The target was an HTH merR-type domain-containing protein from Micromonosporaceae.

Target sequence: MPVNPRPTVDPPRRLRATDLAQAAGISVQQVRNYIDLGVLPPVERTASGYRIFTDDHAAALTVARQLAEGHGWARTRDIMRAAHAGDLEAVLAALDASHAEPASRDRAAQRRSLLRLRASAALYAYLQRLKLDVL

Starting nanobody, numbered sequentially along the chain: QVQLQESGGGLVQAGGSLRLSCAVSGITFSSLDMYWYRQAPGKQRELVAIIEKDGSTAYADSAKGRFTISRDNTKNTVYLQMDNLKPEDTAVYYCNANDNRDSYWGQGTQVTVSS

The predicted pose of the binder on its target:
């Protein structure tokens, strides 16, 4: 009878920038810009210098794009950096500042409000993935 | 076809000021988010400032209080006003334009701050 004293965790899937680009429907250059913008977790490199991504980077890219639709990229950068720093209080502060926009009844403002609702759900799931959910 | 042309770089004494410009053609400027990056020799490229299509701004910590990003949609131009310059601000400064799917870069303009 084989003894398995504890289960092992599968290693993270190794992804390339092209994999992220294809999944998101964007260019490889835009993936690199998300790295530079600071909305993804730290990126490792191979010995030959190629970037290595994981499913965590794919999840971050997805939530950042949804956040940007509702909040814009400046606010999204602040939110994602705070999340990756493990600073839930800073995440919440960045969200509060974004919701200070004046009320509007036009169709574009209503659509933005719905996008923000969806982004909040995606962010919550992402924070749970990072094990920062204290709610 | 999309072109970003930076200008306004040069040599300046520490404590001085420079204003960088980036003129954009070949694409609808008002739909773009605009960024300034910089890269010093031997260092990785770093974000300096963001101005979004709606005018919202954000700054890297090293730029806060000293640099101001702005845009003029009638001139298809983004600006970076740099005040109280320090030798550590010496770098090539790059203009970067982003839409929802793609990104465009200028060729860069050299800023050199002497003590």
């Amino acid at each position: 009878m084989p003894v398995n004293p504890r289960p092992t965790v599968d290693p993270p899937r190794r992804l390339r920038a092209t994999d992220l680009a294809q999944a998101a429907g964007i260019s490889v250059q835009q993936v690199r810009n998300y790295i530079d913008l600071g909305v993804l977790p730290p990126v490792e490199r191979t010995a030959s210098g190629y970037r290595i991504f994981t499913d965590d980077h794919a999840a971050a890219l997805t939530v950042a794009r949804q956040l940007a639709e509702g909040h814009g990229w400046a606010r999204t950068r602040d939110i994602m950096r705070a999340a990756h720093a493990g600073d839930l209080e800073a995440v919440l502060a960045a969200l509060d500042a974004s919701h200070a926009e004046p009320a509007s009844r036009d169709r574009a403002a209503q659509r933005r409000s719905l996008l923000r609702l969806r982004a909040s759900a995606a962010l919550y799931a992402y924070l749970q993935r990072l094990k920062l959910d204290v709610l | 076809q999309v072109q970003l042309q930076e200008s306004g770089g040069g040599l300046v004494q520490a404590g001085g000021s420079l204003r960088l410009s980036c003129a954009v053609s070949g694409i609808t400027f008002s739909s773009l988010d605009m960024y300034w990056y910089r890269q010093a020799p031997g260092k990785q490229r770093e974000l300096v400032a963001i101005i979004e299509k709606d005018g919202s701004t954000a700054y890297a910590d090293s730029a806060k209080g000293r640099f101001t990003i702005s845009r003029d949609n009638t001139k298809n131009t983004v600006y970076l006003q740099m005040d109280n310059l320090k030798p550590e601000d010496t770098a090539v400064y790059y203009c970067n334009a982003n839409d929802n799917r793609d990104s465009y870069w200028g060729q860069g303009t050299q800023v050199t701050v002497s003590s």

All structures and outcomes described here were computed, and none was verified by measurement.

The first design combined Y35F, I50R and S103G. In the starting binder, Tyr35 of CDR1 rested against target Leu37, Ile50 of CDR2 grazed target Leu37 and Ala74, and Ser103 of CDR3 lay against target Gln29 while hydrogen-bonding to target Asn33. Our model estimated that the mutations diminished binding. The variant could not be placed reliably on the target. Removing two hydroxyls or bringing a charge near a leucine could each have been responsible, and the starting sequence remained the parent.

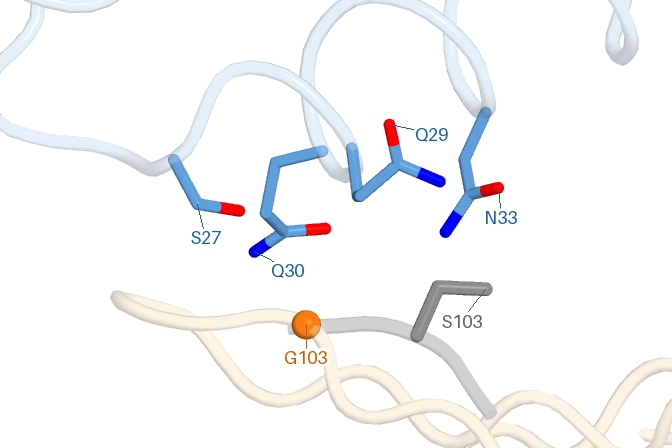
S103G beside target Ser27, Gln29, Gln30 and Asn33, with the old side chain in gray, the new in orange and target residues in blue. These views use one predicted model apiece and draw its polar contacts as dashes; the text counts only contacts that most of the models share.

N100Y enlarged a CDR3 asparagine that made only glancing contact with target Ile26 and Arg65. The predicted outcome was a loss of affinity. No dependable complex emerged, and the faint original contacts did not explain the result.

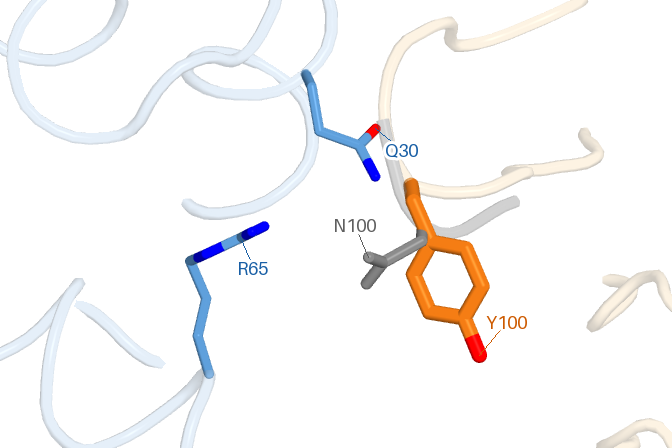
N100Y laid onto the parent's pose, with target Gln30 and Arg65.

The next design paired S56D with R101Y. Binder Ser56, in CDR2, had no steady partner, while Arg101, in CDR3, hydrogen-bonded to the backbone of target Gly25. In our computational screen, the pair was predicted to strengthen binding, and it entered the parent sequence. The nanobody shifted on the target. Asp56 settled against target Gly72 and Trp73 and hydrogen-bonded to the Trp73 backbone, while Tyr101 lay against target Gly25. Elsewhere, binder Tyr35 gained a hydrogen bond to target Gln30, and target Trp73 gained a hydrogen bond from binder Glu52 and packing from binder Ala58. A short carboxylate suits the exposed backbone amides near the start of a helix, which may have helped here, although the two mutations were not separated.

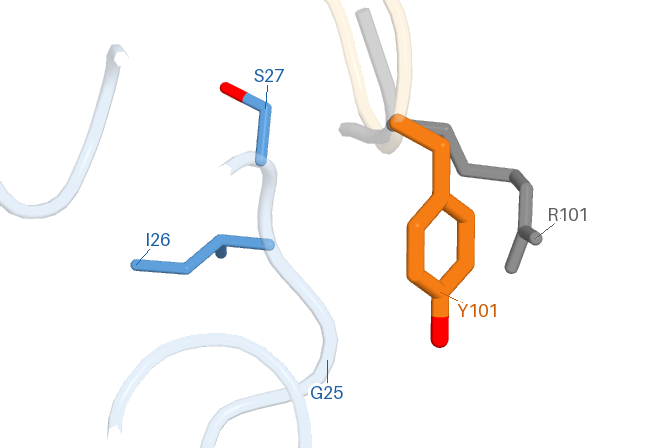
R101Y, with the old binder laid onto the new pose, near target Gly25, Ile26 and Ser27.

E52Q, N96L and Y101V were then made together. Binder Glu52 had packed against and hydrogen-bonded to target Trp73, Asn96 had hydrogen-bonded to target Asn33, and Tyr101 had covered target Gly25. Taken as a set, the mutations appeared to disfavor binding strongly in the model. Their new contacts were uncertain, but leucine has no side-chain group able to replace the bond made by Asn96. The lost charge at position 52 and the lost ring at 101 may also have mattered.

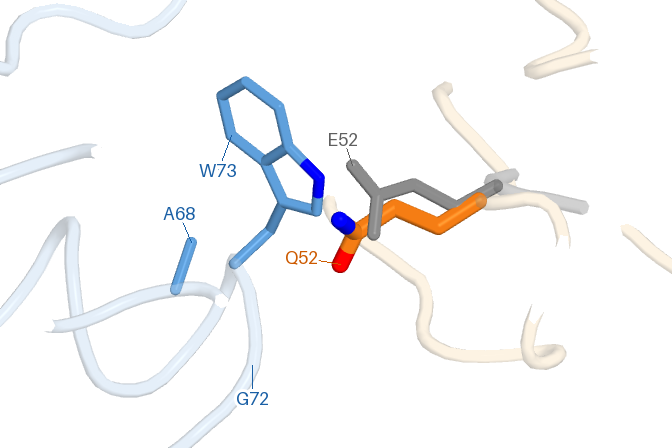
E52Q with target Ala68, Gly72 and Trp73.

N100Q added one methylene to binder Asn100, which now brushed target Gly25, Ile26 and Ser27. Following this mutation, predicted binding to the target was reduced. The model found no convincing bound arrangement. Since the amide was retained, its longer reach presumably fitted poorly in this version of CDR3.

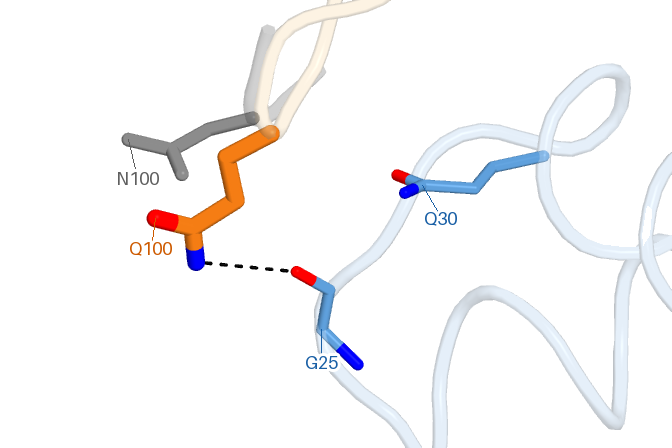
N100Q with target Gly25 and Gln30.

A58S put a hydroxyl on the CDR2 alanine that nestled against target Trp73 and Ala74. Our model estimated that it diminished binding greatly, leaving the binder's placement unresolved. A methyl group can sit against a nonpolar surface cheaply, whereas a hydroxyl must give up water to do so and may have found no compensating partner.

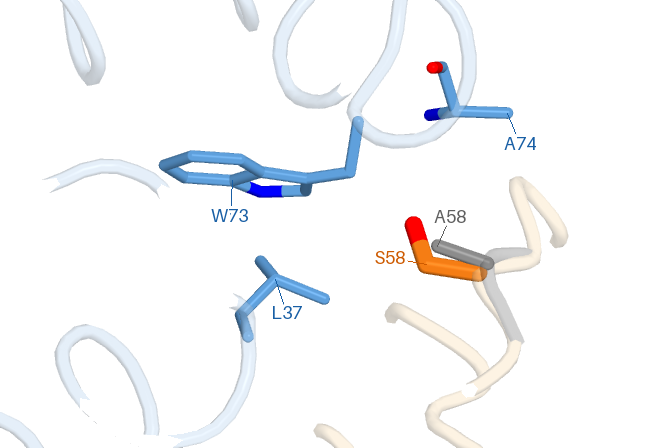
A58S laid onto the parent's pose, with target Leu37, Trp73 and Ala74.

Another design joined D33E to D56G. Binder Asp33, in CDR1, only just reached target Gln30, whereas Asp56 held target Gly72 and Trp73 through packing and a bond to the backbone. The predicted outcome was a large loss of affinity, with no trustworthy complex. Glycine removed the carboxylate and probably loosened CDR2, though the longer acid at position 33 could have shared the blame.

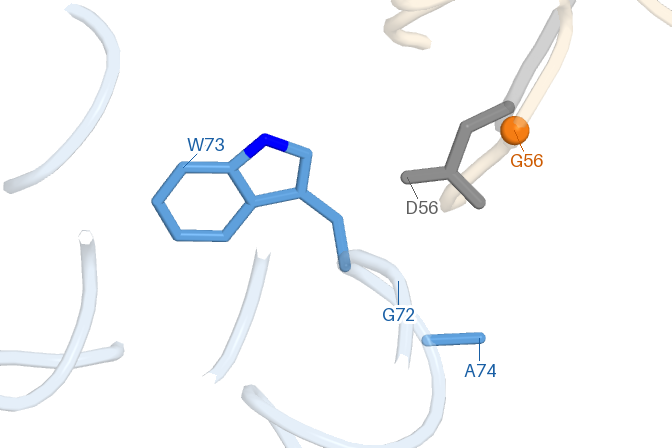
D56G with target Gly72, Trp73 and Ala74.

T57S removed a methyl group from binder Thr57, which had marginal contact with target Ala74. In our computational screen, it was predicted to weaken binding severely. No reliable pose was obtained, and so faint a contact did not account for so large an effect. Threonine's branched side chain favors an extended backbone and may have helped to position its neighbors, Asp56 and Ala58.

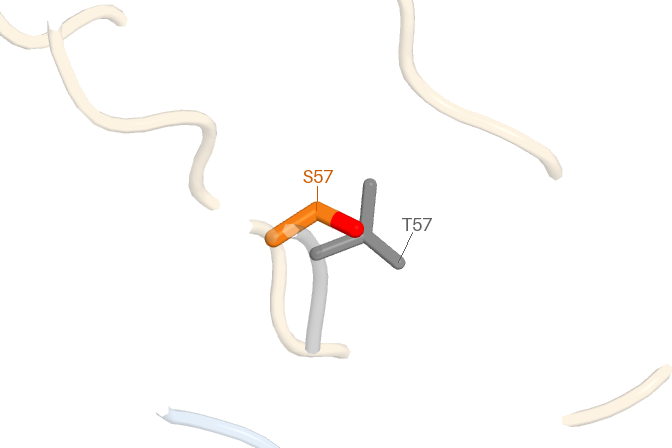
T57S, with no target residue close enough to be drawn.

Y35N and D56S came next. Binder Tyr35 had hydrogen-bonded to target Gln30 and leaned on target Asn33, while Asp56 had engaged target Gly72 and Trp73. Taken together, the mutations appeared to disfavor binding heavily in the model, which settled on no clear geometry. Asparagine lacks the reach and flat face of tyrosine, and serine had made no steady contact at position 56 in the starting binder, so both sites plausibly suffered.

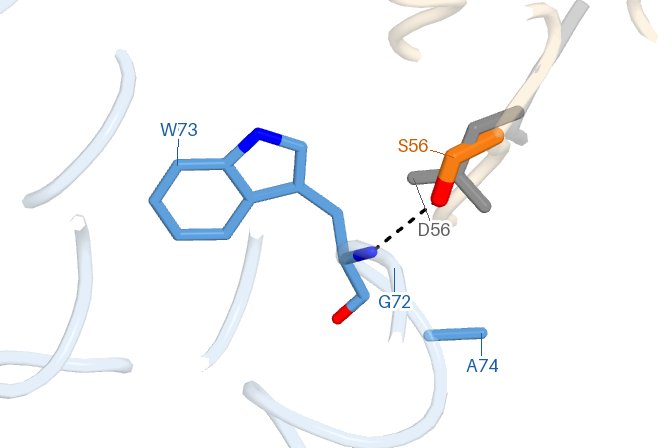
D56S with target Gly72, Trp73 and Ala74.

A further design carried D33E, N96V and S103G. Binder Asp33 had skimmed target Gln30, Asn96 had hydrogen-bonded to target Asn33, and Ser103 had rested on target Gln29. Following these mutations, predicted binding was sharply reduced, and new contacts could not be assigned. All three positions faced one polar stretch of helix, where valine could offer no side-chain hydrogen bond and glycine little packing. Their individual shares remained unknown.

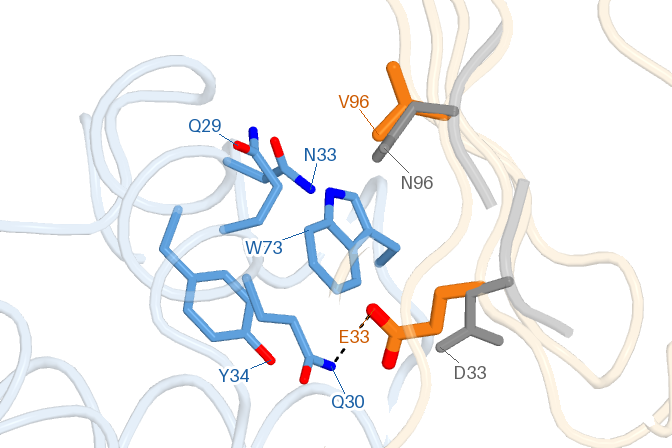
D33E and N96V with target Gln29, Gln30, Asn33, Tyr34 and Trp73.

Y35S and A58T altered the binder tyrosine that met target Gln30 and Asn33 and the alanine that met target Trp73 and Ala74. Our model estimated that the pair diminished binding markedly and gave no credible placement. The result echoed earlier designs: a short polar residue probably could not span the gap filled by Tyr35, and threonine, like serine, added bulk and a hydroxyl at position 58.

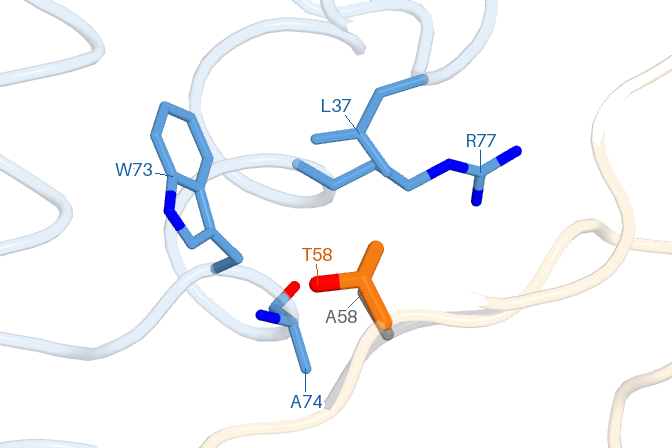
A58T laid onto the parent's pose, with target Leu37, Trp73, Ala74 and Arg77.

I50M exchanged one hydrophobic residue for another in CDR2, where Ile50 lightly touched target Leu37. The predicted outcome was a large gain of affinity, and the mutation joined S56D and R101Y in the parent sequence. Met50 packed against both Leu37 and Trp73 of the target, although binder Ala58 lost its packing against target Ala74. The longer, unbranched side chain probably reached a nonpolar surface that isoleucine could not, and its polarizable sulfur is well suited to an indole ring.

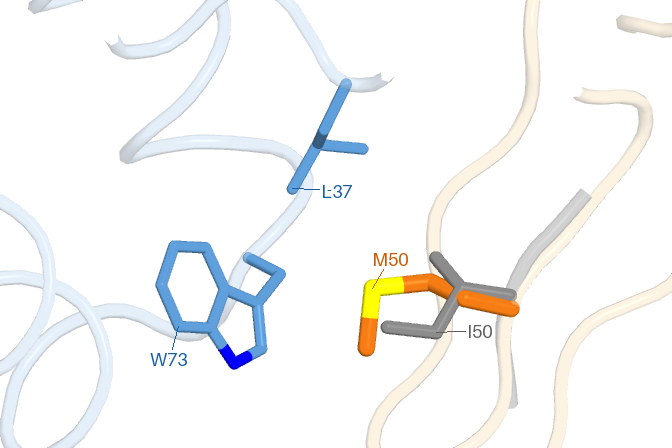
I50M with target Leu37 and Trp73.

Y35H, E52F and D56V were introduced into this parent. Binder Tyr35 had hydrogen-bonded to target Gln30 and packed against it and target Asn33. Binder Glu52 and Asp56 had both packed against and hydrogen-bonded to target Trp73, with Asp56 also meeting target Gly72. In our computational screen, the combination was predicted to weaken binding greatly. No well-defined complex resulted. Replacing both acids with hydrocarbon side chains removed their hydrogen bonds, suggesting that Trp73 needed polar partners as well as nonpolar ones, though the histidine may have contributed.

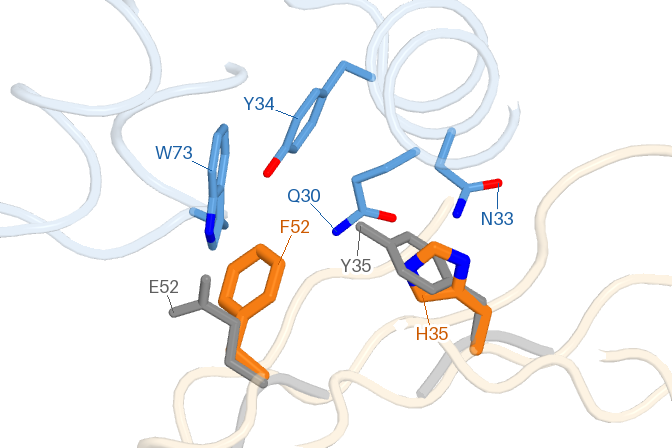
Y35H and E52F laid onto the parent's pose, with target Gln30, Asn33, Tyr34 and Trp73.

D33K and D102I replaced two binder aspartates that scarcely reached target Gln30 and Ser27, respectively. Taken as a pair, they appeared to disfavor binding strongly in the model. Lys33 packed against target Gln30 and hydrogen-bonded to target Tyr34, while Ile102 remained at the fringe of target Ser27. However, binder Tyr35 lost its packing against target Gln30, as did binder Tyr37 against target Asn33. The lysine may have made its contacts at the expense of more valuable ones, and the isoleucine may have been left exposed to water.

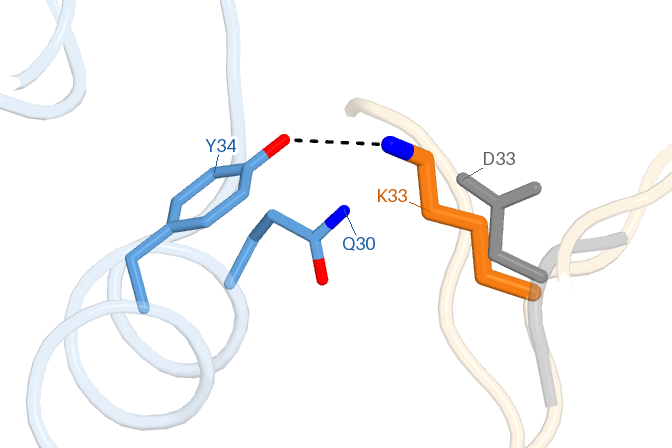
D33K with target Gln30 and Tyr34.

Y59W and N98H enlarged binder Tyr59, which grazed target Arg77, and Asn98, which lay against target Gln30. Following these mutations, predicted binding was much reduced, and the bound orientation was uncertain. A histidine ring may have crowded the area around Gln30, but an effect of the tryptophan on CDR2 could not be excluded.

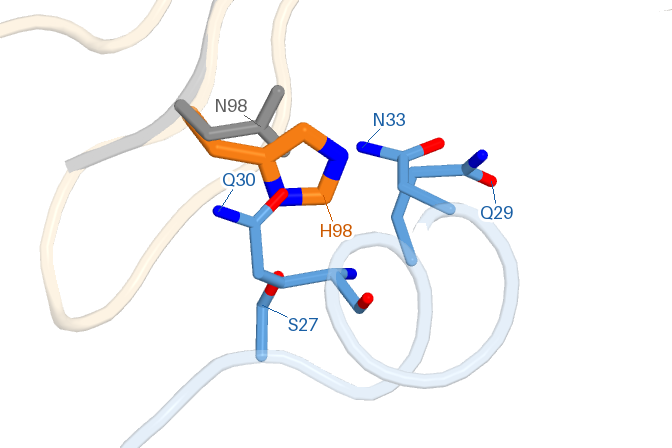
N98H laid onto the parent's pose, with target Ser27, Gln29, Gln30 and Asn33.

The next design combined E52D, N100Q and Y101E. Binder Glu52 had packed against and hydrogen-bonded to target Trp73, Asn100 had skirted the target loop from Gly25 to Ser27, and Tyr101 by now only brushed target Ser27. Our model estimated that the mutations boosted binding, and all three passed into the parent sequence. Asp52 kept both interactions with Trp73, Gln100 formed a backbone-to-backbone hydrogen bond with target Ser27, and Glu101 packed against target Gly25 and Ile26. Binder Thr57 gained a main-chain bond to the backbone of target Ala74, while Met50 lost its packing against target Leu37.

The shorter acid may have let CDR2 draw closer as CDR3 adjusted to the target loop. Because N100Q alone had been unfavorable in an earlier parent, it either depended on its new surroundings or was a cost that its companions outweighed.

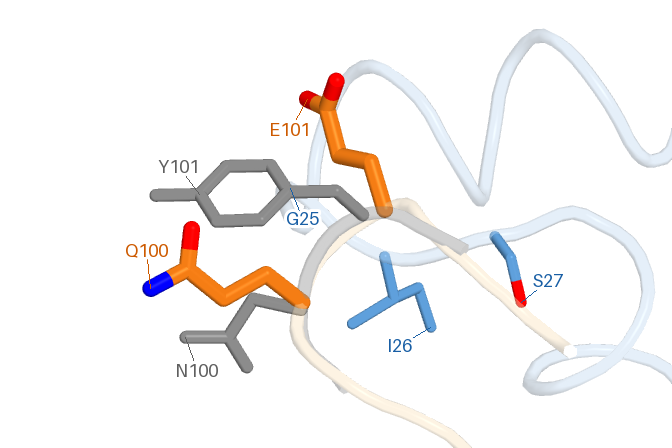
Y101E and N100Q with target Gly25, Ile26 and Ser27.

D52P and Y59K replaced binder Asp52, a packing and hydrogen-bonding partner of target Trp73, and Tyr59, which lay at the edge of target Arg77. The predicted outcome was a large loss of affinity. Pro52 still rested against Trp73 but made no hydrogen bond, and Lys59 had no stable target contact. The missing bond was a plausible cause, as were proline's constraint on the backbone and a new positive charge near an arginine.

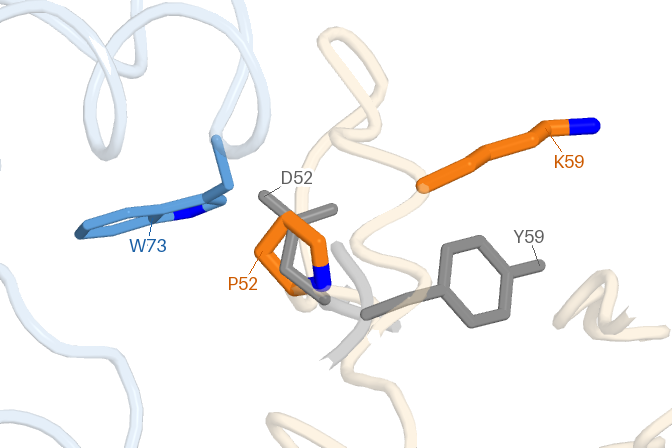
D52P and Y59K with target Trp73.

The best design overall carried I50M, E52D, S56D, N100Q and R101E relative to the starting nanobody. It was predicted to bind far better than the start, with a confidently modelled interface.

Final sequence: QVQLQESGGGLVQAGGSLRLSCAVSGITFSSLDMYWYRQAPGKQRELVAMIDKDGDTAYADSAKGRFTISRDNTKNTVYLQMDNLKPEDTAVYYCNANDQEDSYWGQGTQVTVSS

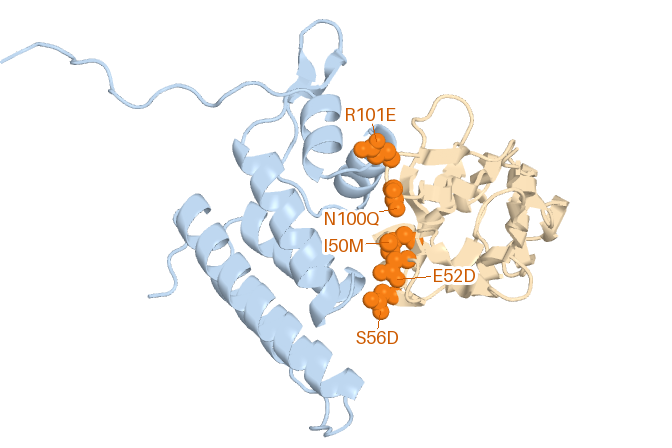
The whole final complex, with the target in pale blue, the binder in pale orange and side chains that differ from the start as orange spheres.

The predictions favored a binder that surrounded target Trp73 and its neighbors with CDR2: a flexible hydrophobic methionine at position 50, a hydrogen-bonding acid at 52, aspartate at 56 against target Gly72, threonine at 57 and a small, nonpolar alanine at 58. Single mutations supported the choices at 50, 57 and 58 most directly.

Along the target helix bearing Gln29, Gln30 and Asn33, the model favored polar and aromatic partners, with hydrogen bonds from binder Asp33, Tyr35, Tyr37 and Asn96 and packing from Asn98, Ser103 and Trp105. Binder Gln100 and Glu101 together met the adjoining target loop. In the unmutated framework, Leu47 covered target Asp36 and Leu37, and Asp61 formed salt bridges with target Arg77 and Arg81.

The predictions argued against serine at binder position 57, a hydroxyl at 58 and enlarging position 100 on its own. They also disfavored combinations that replaced Tyr35, removed the acids at 52 or 56, lengthened Asp33 or made Asn96 hydrophobic. Added nonpolar reach was favored beside Trp73, where it left the surrounding hydrogen bonds intact.